The target is prefoldin subunit 3 from the Peronosporaceae, or possibly one domain of it.

Target sequence: MTSSATASTAIESPDALARLNAAIMGERNPRGIPSAVFVDSVDSFMSTCGVKTIDPLVGALQQMYSKYKFMETSLQKSRETFNRKIPDTEKDLAIVRHVITKRDAGETLKTHFNMADNVYAKAEVDCSVGKVCIWLGAHVMVEYEYEEALKLLEKNVASATEKLVQIEEDLFFLRDSIITTEVNIARIFNYDVRRRRLEQDSKLVVGVDEEK

The site comprises a helix running from Lys91 to Lys102 and the neighbouring strands and loops between Leu109 and Met141. It is engaged by a 66-residue minibinder, variants of which are ranked here. All structures and binding outcomes are computed, not measured.

Starting binder sequence: GDSDLPKRFRYFTPAKDEDIPQNPNRKVYAAVTLHDDGRYEYVIVLVEFDDDGRKKRVKELARVLQ

This is the structural model for those sequences.
């Protein structure tokens, strides 16, 4: 909210600030991210929102810009996570399918290993009677039936793939909104520079007459 | 050390061990992973559990690359 102790010459009402924030936000995409509204005429926009200087408008746009950049960074991080997770989950699927194939073929793997000096043991991998075991945390194994694990992993790949598509859509949407916001801010500053120059030129002419 | 097996490995039960007595606190598993070259690796592990069923130790017994 505004503070009367600021160096600003404008007194912004809560209603004006609410109108300003609503006016810079356009339609929301399916995840609820608002688009950036292009500021076509700075004068008209300020008048509609009930603000007399550019400061509250720039402030609102800078705040929105920060929110967009935060969302962009968060989504970029999520994209990286899913880009790693999907191949890992597909490897897990391949492993479970491989073991299922061994089960259906009736295959066993027999091997020998050295337990201690001159003590040897046999191990046999019998896929027909086993289960898939997954560690919960570092210490607890949970057992799944092969088909149960397969179905879960297939669902996880599909879900992660769908999420990645949504993330890419949202990043594209955000990039457009970020560019629009950057352009808006630049246009507002250019407007203010021209307005101040015109005022100074008028004062220069008037000031020459008055200095006498 | 004994908990360092890559998390990419998937454990399958039971790997039978005809020469090693097994009990509720000591079991032999096959841990399986897929390498980038398309080959599967089996790691035969002995897993010791405490009385609460939590992992106490994992000892690698053998590796087989398919």
């Amino acid at each position: 909210m505004t503070s009367s102790a600021t160096a600003s010459t404008a007194i912004e009402s809560p209603d004006a600030l609410a109108r300003l924030n609503a006016a810079i936000m356009g339609e929301r995409n399916p995840r609820g991210i608002p688009s950036a509204v292009f500021v076509d005429s700075v004068d008209s926009f300020m008048s509609t929102c009930g603000v007399k200087t550019i400061d509250p408008l720039v402030g609102a746009l800078q705040q929105m810009y920060s929110k967009y950049k935060f969302m962009e960074t968060s989504l970029q991080k999520s994209r990286e996570t899913f880009n790693r997770k999907i191949p890992d989950t597909e490897k897990d699927l391949a492993i479970v399918r491989h073991v299922i194939t061994k089960r259906d073929a009736g295959e066993t793997l027999k091997t020998h290993f050295n337990m201690a000096d001159n003590v040897y043991a046999k191990a046999e991998v019998d896929c027909s009677v086993g289960k898939v075991c997954i560690w919960l945390g570092a210490h607890v194994m949970v057992e799944y039936e092969y088909e149960e694990a397969l179905k879960l992993l297939e669902k996880n790949v599909a879900s992660a793939t769908e999420k990645l598509v949504q993330i890419e859509e949202d990043l594209f949407f955000l990039r457009d909104s970020i560019i629009t916001t950057e352009v808006n801010i630049a246009r507002i500053f250019n407007y203010d520079v021209r307005r101040r120059r015109l005022e100074q030129d008028s004062k220069l002419v008037v000031g020459v007459d008055e200095e006498k | 050390g004994d908990s360092d097996l890559p998390k990419r490995f998937r454990y399958f039960t039971p790997a039978k061990d005809e020469d090693i007595p097994q009990n509720p606190n000591r079991k032999v598993y096959a841990a399986v992973t897929l390498h980038d070259d398309g080959r599967y690796e089996y790691v035969i592990v002995l897993v010791e559990f405490d009385d609460d069923g939590r992992k106490k130790r994992v000892k690698e017994l053998a590796r087989v690359l398919q």

## Step 1: Y40L

Binder Tyr40, in strand 3, lies against target Ile95 and His98 and hydrogen-bonds to the Ala94 backbone. Carrying Y40L, the binder is predicted to bind less well than the running best, here the starting design. The variant cannot be placed reliably, but leucine presumably lacks the ring's reach along the helix. Tyr40 stays.

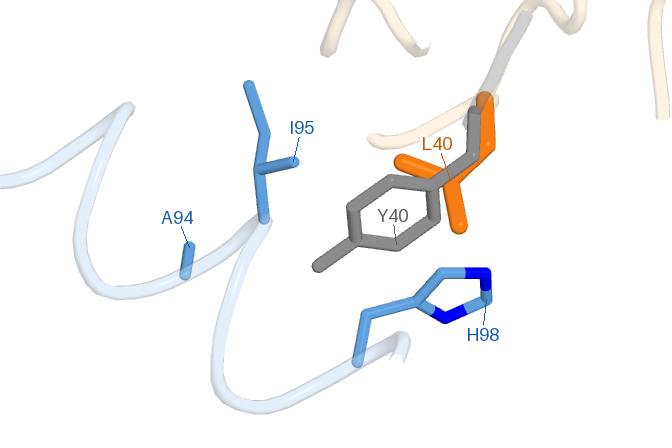
Y40L laid onto the earlier pose, with the old side chain gray, the new one orange, and target Ala94, Ile95 and His98 blue. Dashes in these pictures mark polar contacts in a single prediction; the text goes by what most predictions agree on, which may be fewer bonds.

## Step 2: Y29V

Binder Tyr29, in strand 2, rests on target Cys133 and Met141. Against the running best, Y29V is computed to be weaker and is discarded. Its pose is uncertain; a short, branched side chain may cover these sulfur-containing residues less well than a ring.

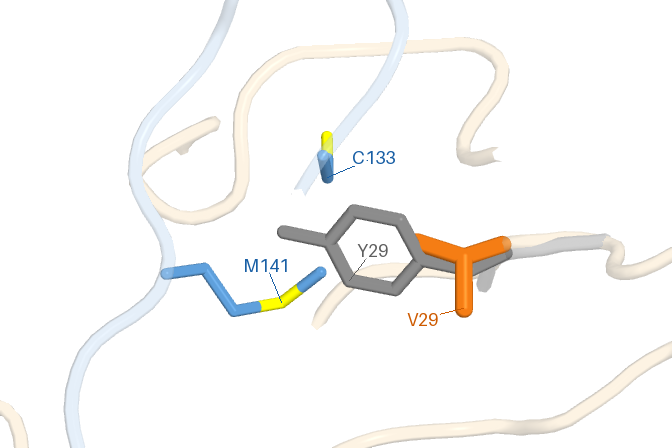
Y29V superimposed on the earlier pose, beside target Cys133 and Met141.

## Step 3: Y11I

Binder Tyr11, in strand 1, only grazes target Val132 and Cys133. For Y11I, the prediction is greatly improved binding, making it the running best.

Ile11 nestles among target Asp92, Ile95, Val96 and Ile134, and binder Arg10 gains a backbone hydrogen bond with target Trp135. Isoleucine probably fits this largely aliphatic patch better, outweighing the loss of binder Ile20's packing and Tyr40's hydrogen bond.

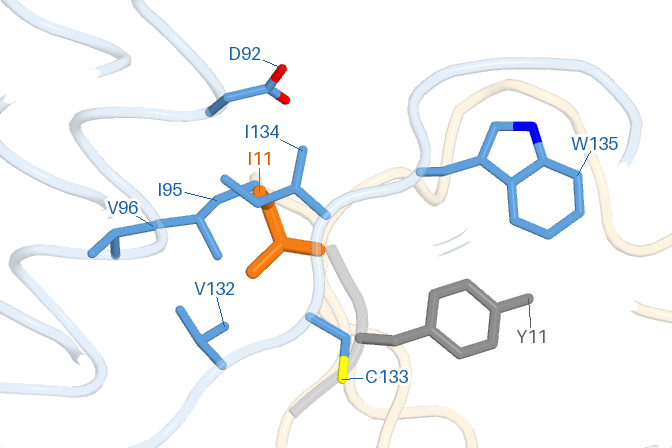
Y11I among target Asp92, Ile95, Val96, Ile134 and Trp135.

## Step 4: Y42Q

Binder Tyr42, in strand 3, hydrogen-bonds to target His98 and contacts Leu109 and Val125. With Y42Q, predicted binding is severely impaired, so tyrosine remains. No dependable pose emerges. Glutamine can form hydrogen bonds but probably cannot replace the ring's nonpolar surface.

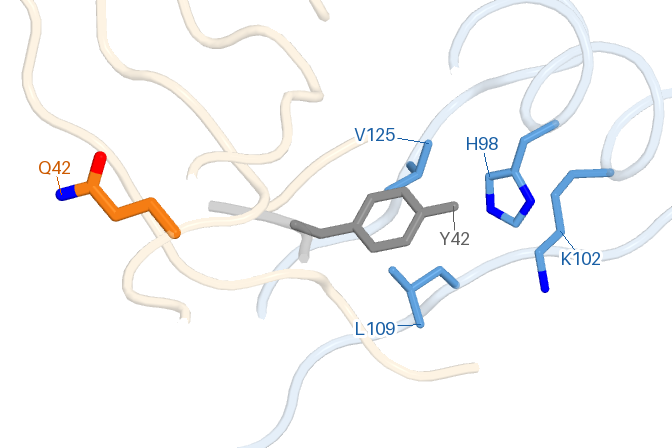
Y42Q laid onto the earlier pose, with target His98, Lys102, Leu109 and Val125.

## Step 5: T13V

Binder Thr13, in strand 1, brushes target Val99, Val125, Lys131 and Tyr146. T13V is modelled as about equivalent to the running best and is not adopted. Valine, with a methyl replacing the hydroxyl, sits more closely against Val99 and Val125, apparently to little benefit.

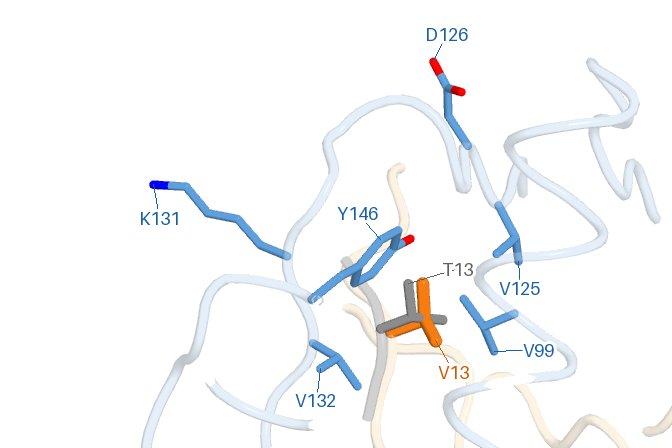
T13V near target Val99, Val125, Lys131 and Tyr146.

## Step 6: V32M and T33E

In binder strand 2, Val32 contacts target Ile95, while Thr33 skims Lys91 and Ile95. For V32M with T33E, the prediction is much weaker binding, and both are dropped.

Met32 reaches target Val99 as well as Ile95, which Glu33 only grazes. Methionine may crowd the helix, or the added charge may be unfavourable, but neither substitution is tested alone.

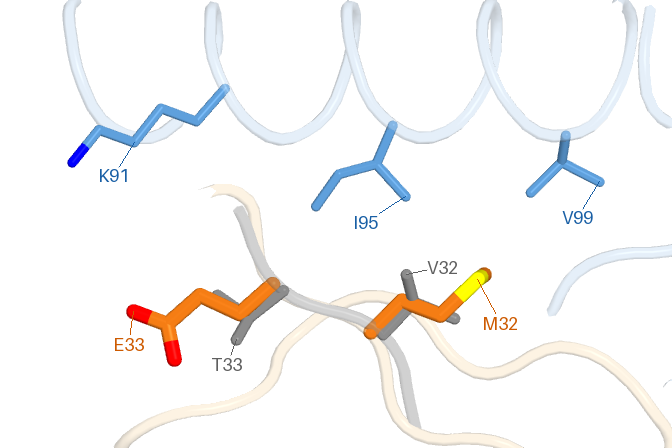
V32M and T33E beside target Lys91, Ile95 and Val99.

## Step 7: R54K

Binder Arg54, in a loop, leans on target His139. Carrying R54K, the binder is essentially unchanged in predicted binding, and arginine stays. Lysine preserves the charge but scarcely reaches His139, suggesting that this packing matters little.

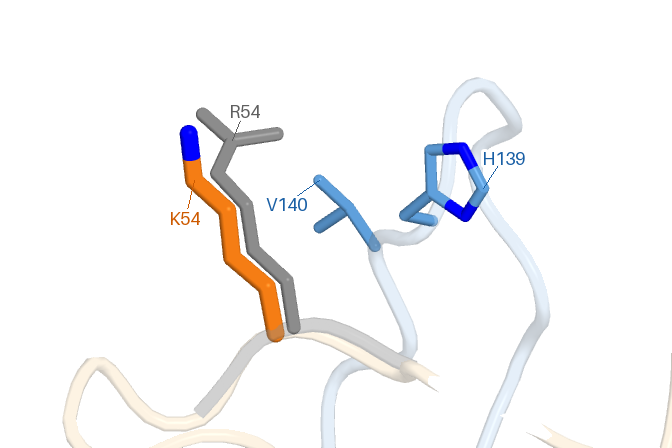
R54K near target His139 and Val140.

## Step 8: K16N and Y29I

Binder Lys16, in strand 1, contacts target Glu124 and pairs with its backbone; binder Tyr29 covers target Cys133 and Met141. Against the running best, K16N with Y29I is computed to be far weaker and is rejected.

The variant has no reliable pose. Losing the ring could contribute, as with Y29V, although asparagine may also disfavour the strand.

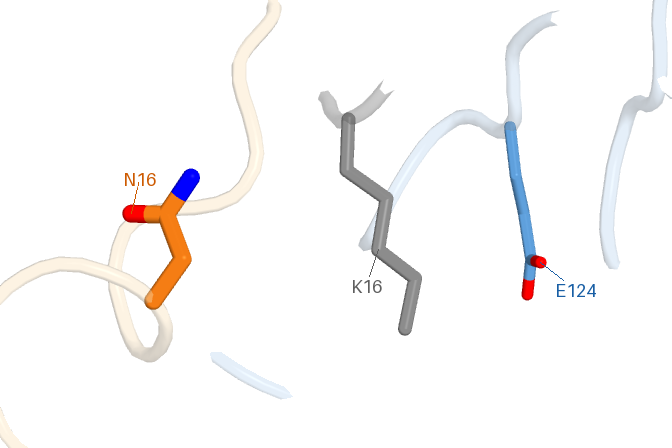
K16N superimposed on the earlier pose, beside target Glu124.

## Step 9: A15V and K55V

Binder Ala15, in strand 1, touches target Val125. Lys55, in a binder loop, rests on target Trp135 and pairs with the His139 backbone. For A15V with K55V, the prediction is improved binding, and both enter the running best.

Val15 contacts target Ala123, while Val55 keeps the earlier interactions and adds packing on His139 and Met141 and further hydrogen bonding to His139. Elsewhere, binder Ile20 and Ile44 meet target Phe113, and binder Val47 meets target Met141. A compact nonpolar residue plausibly suits the Trp135 and Met141 surface, though this step cannot apportion the gain.

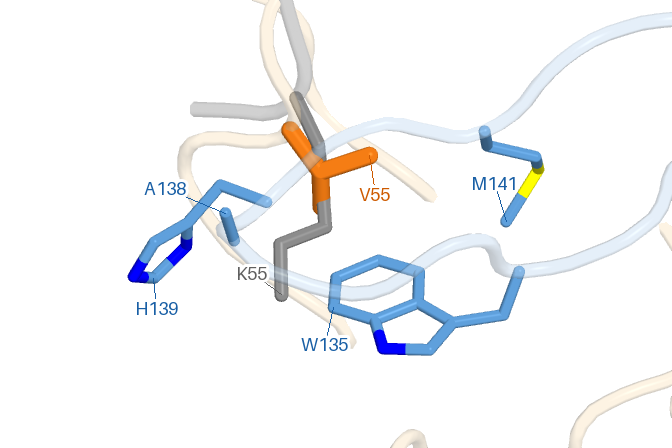
K55V with target Trp135, Ala138, His139 and Met141.

## Step 10: D17A

Binder Asp17, in a loop, makes no persistent target contact. With D17A, predicted binding improves, and this variant becomes the running best. Ala17 merely brushes target Lys122, so contacts do not explain the gain. Removing a negative charge near target Glu124 is one possible cause.

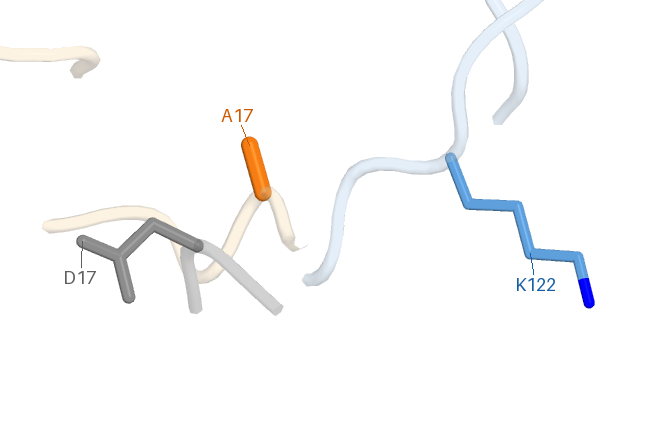
D17A beside target Lys122.

## Step 11: Y29F and V55I

Binder Tyr29 contacts target Cys133 and Met141, and binder Val55 engages target Trp135, His139 and Met141. Y29F with V55I is modelled as roughly equivalent to the running best, which stands.

Both new residues preserve those contacts, and binder Arg10 gains a hydrogen bond to the backbone of target Asp88. Position 29 thus appears to need its ring more than its hydroxyl.

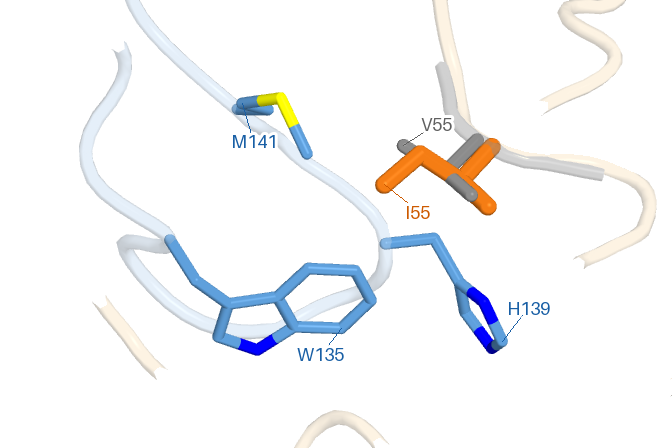
V55I against target Trp135, His139 and Met141.

## Step 12: T13V

Binder Thr13 now lightly touches target Val99, Val125, Asp126 and Lys131. For T13V in this background, the prediction is little change in binding, and threonine stays.

Valine again settles against Val99 and Val125. Binder Ala17 and Glu18 gain contacts with target Phe113 and Lys122, respectively, while binder Asp19 leaves target Ala121; these shifts may offset one another.

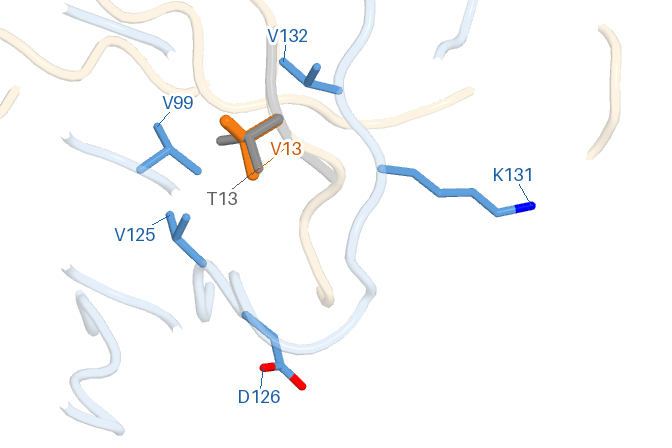
T13V near target Val99, Val125, Asp126 and Lys131.

## Step 13: T13V and V15A

Binder Thr13 has the same glancing contacts, and Val15 lies on target Ala123 and Val125. Carrying T13V and V15A, the binder is expected to bind about as well as the running best, which is kept.

Val13 meets target Val99 and Val125, and Ala15 retains only Val125. Backbone pairing is gained between binder Glu18 and target Lys122 but lost between binder Pro14 and target Asp126, perhaps an even exchange.

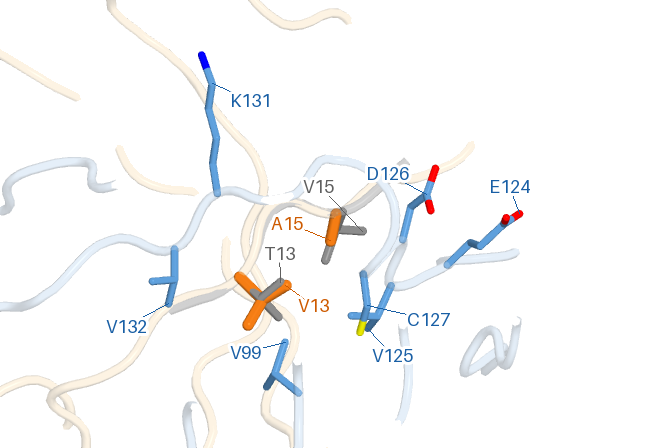
T13V and V15A with target Val99, Glu124, Val125 and Asp126.

## Step 14: F12H and D19I

Binder Phe12, in strand 1, pairs with the backbone of target Cys133 and contacts Met141. Asp19, in a binder loop, touches target Ala121. Against the running best, F12H with D19I is computed to be weaker, and neither is retained.

Both positions keep their contacts and Ile19 adds target Met115, but among other shifts binder Val55 loses target Met141. The more polar histidine may disturb that cluster, although the two effects cannot be separated.

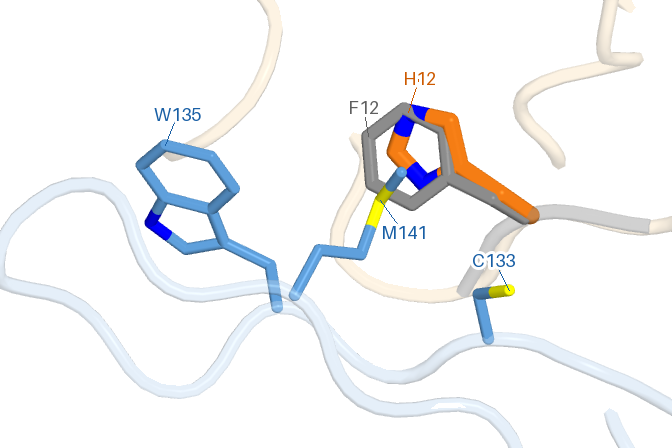
F12H beside target Cys133, Trp135 and Met141.

## Step 15: V15A

Binder Val15 contacts target Ala123 and Val125. For V15A alone, the prediction is essentially unchanged binding, so valine remains. Alanine only skims target Glu124 and Val125. That this reversal is tolerated suggests K55V supplies most of the gain in step 9.

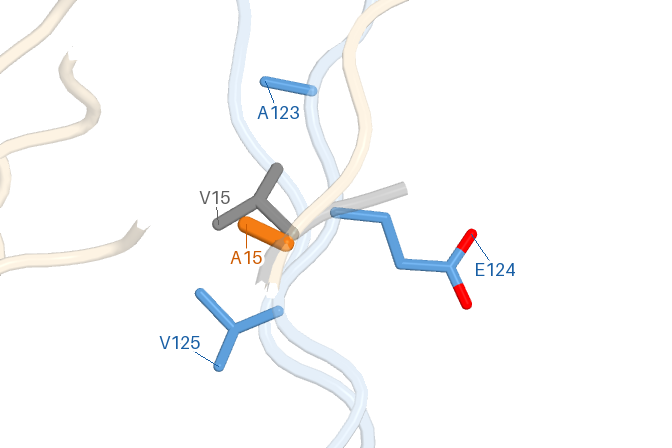
V15A near target Ala123, Glu124 and Val125.

## What the target asks of a binder

The best design carries Y11I, A15V, D17A and K55V. Its interface is modelled with confidence, and its predicted binding is far better than that of the starting design.

Final binder sequence: GDSDLPKRFRIFTPVKAEDIPQNPNRKVYAAVTLHDDGRYEYVIVLVEFDDDGRVKRVKELARVLQ

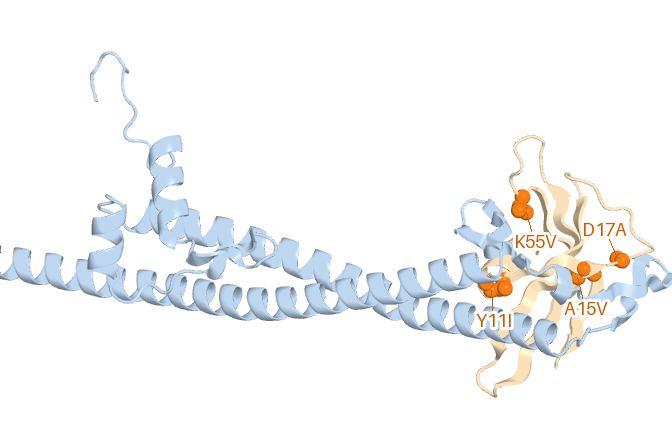
The final complex, with the target pale blue, the binder pale orange and the substituted side chains as orange spheres.

The predictions favour a binder whose first strand pairs with the target backbone at Glu124, Asp126 and Cys133, supported by nonpolar packing. Branched aliphatic side chains suit binder position 11, between the target helix and Ile134, and position 55, beside target Trp135 and Met141. Aromatic rings are preferred at binder positions 29, 40 and 42, with Tyr42 also hydrogen-bonding to target His98. Alanine is preferred to aspartate at position 17, while positions 13, 15 and 54 tolerate the conservative substitutions tried.

The same predictions argue against tyrosine at position 11 and against exchanging the rings at 29, 40 and 42 for smaller, nonaromatic side chains. They also disfavour V32M with T33E and F12H with D19I, although that evidence applies only to the pairs.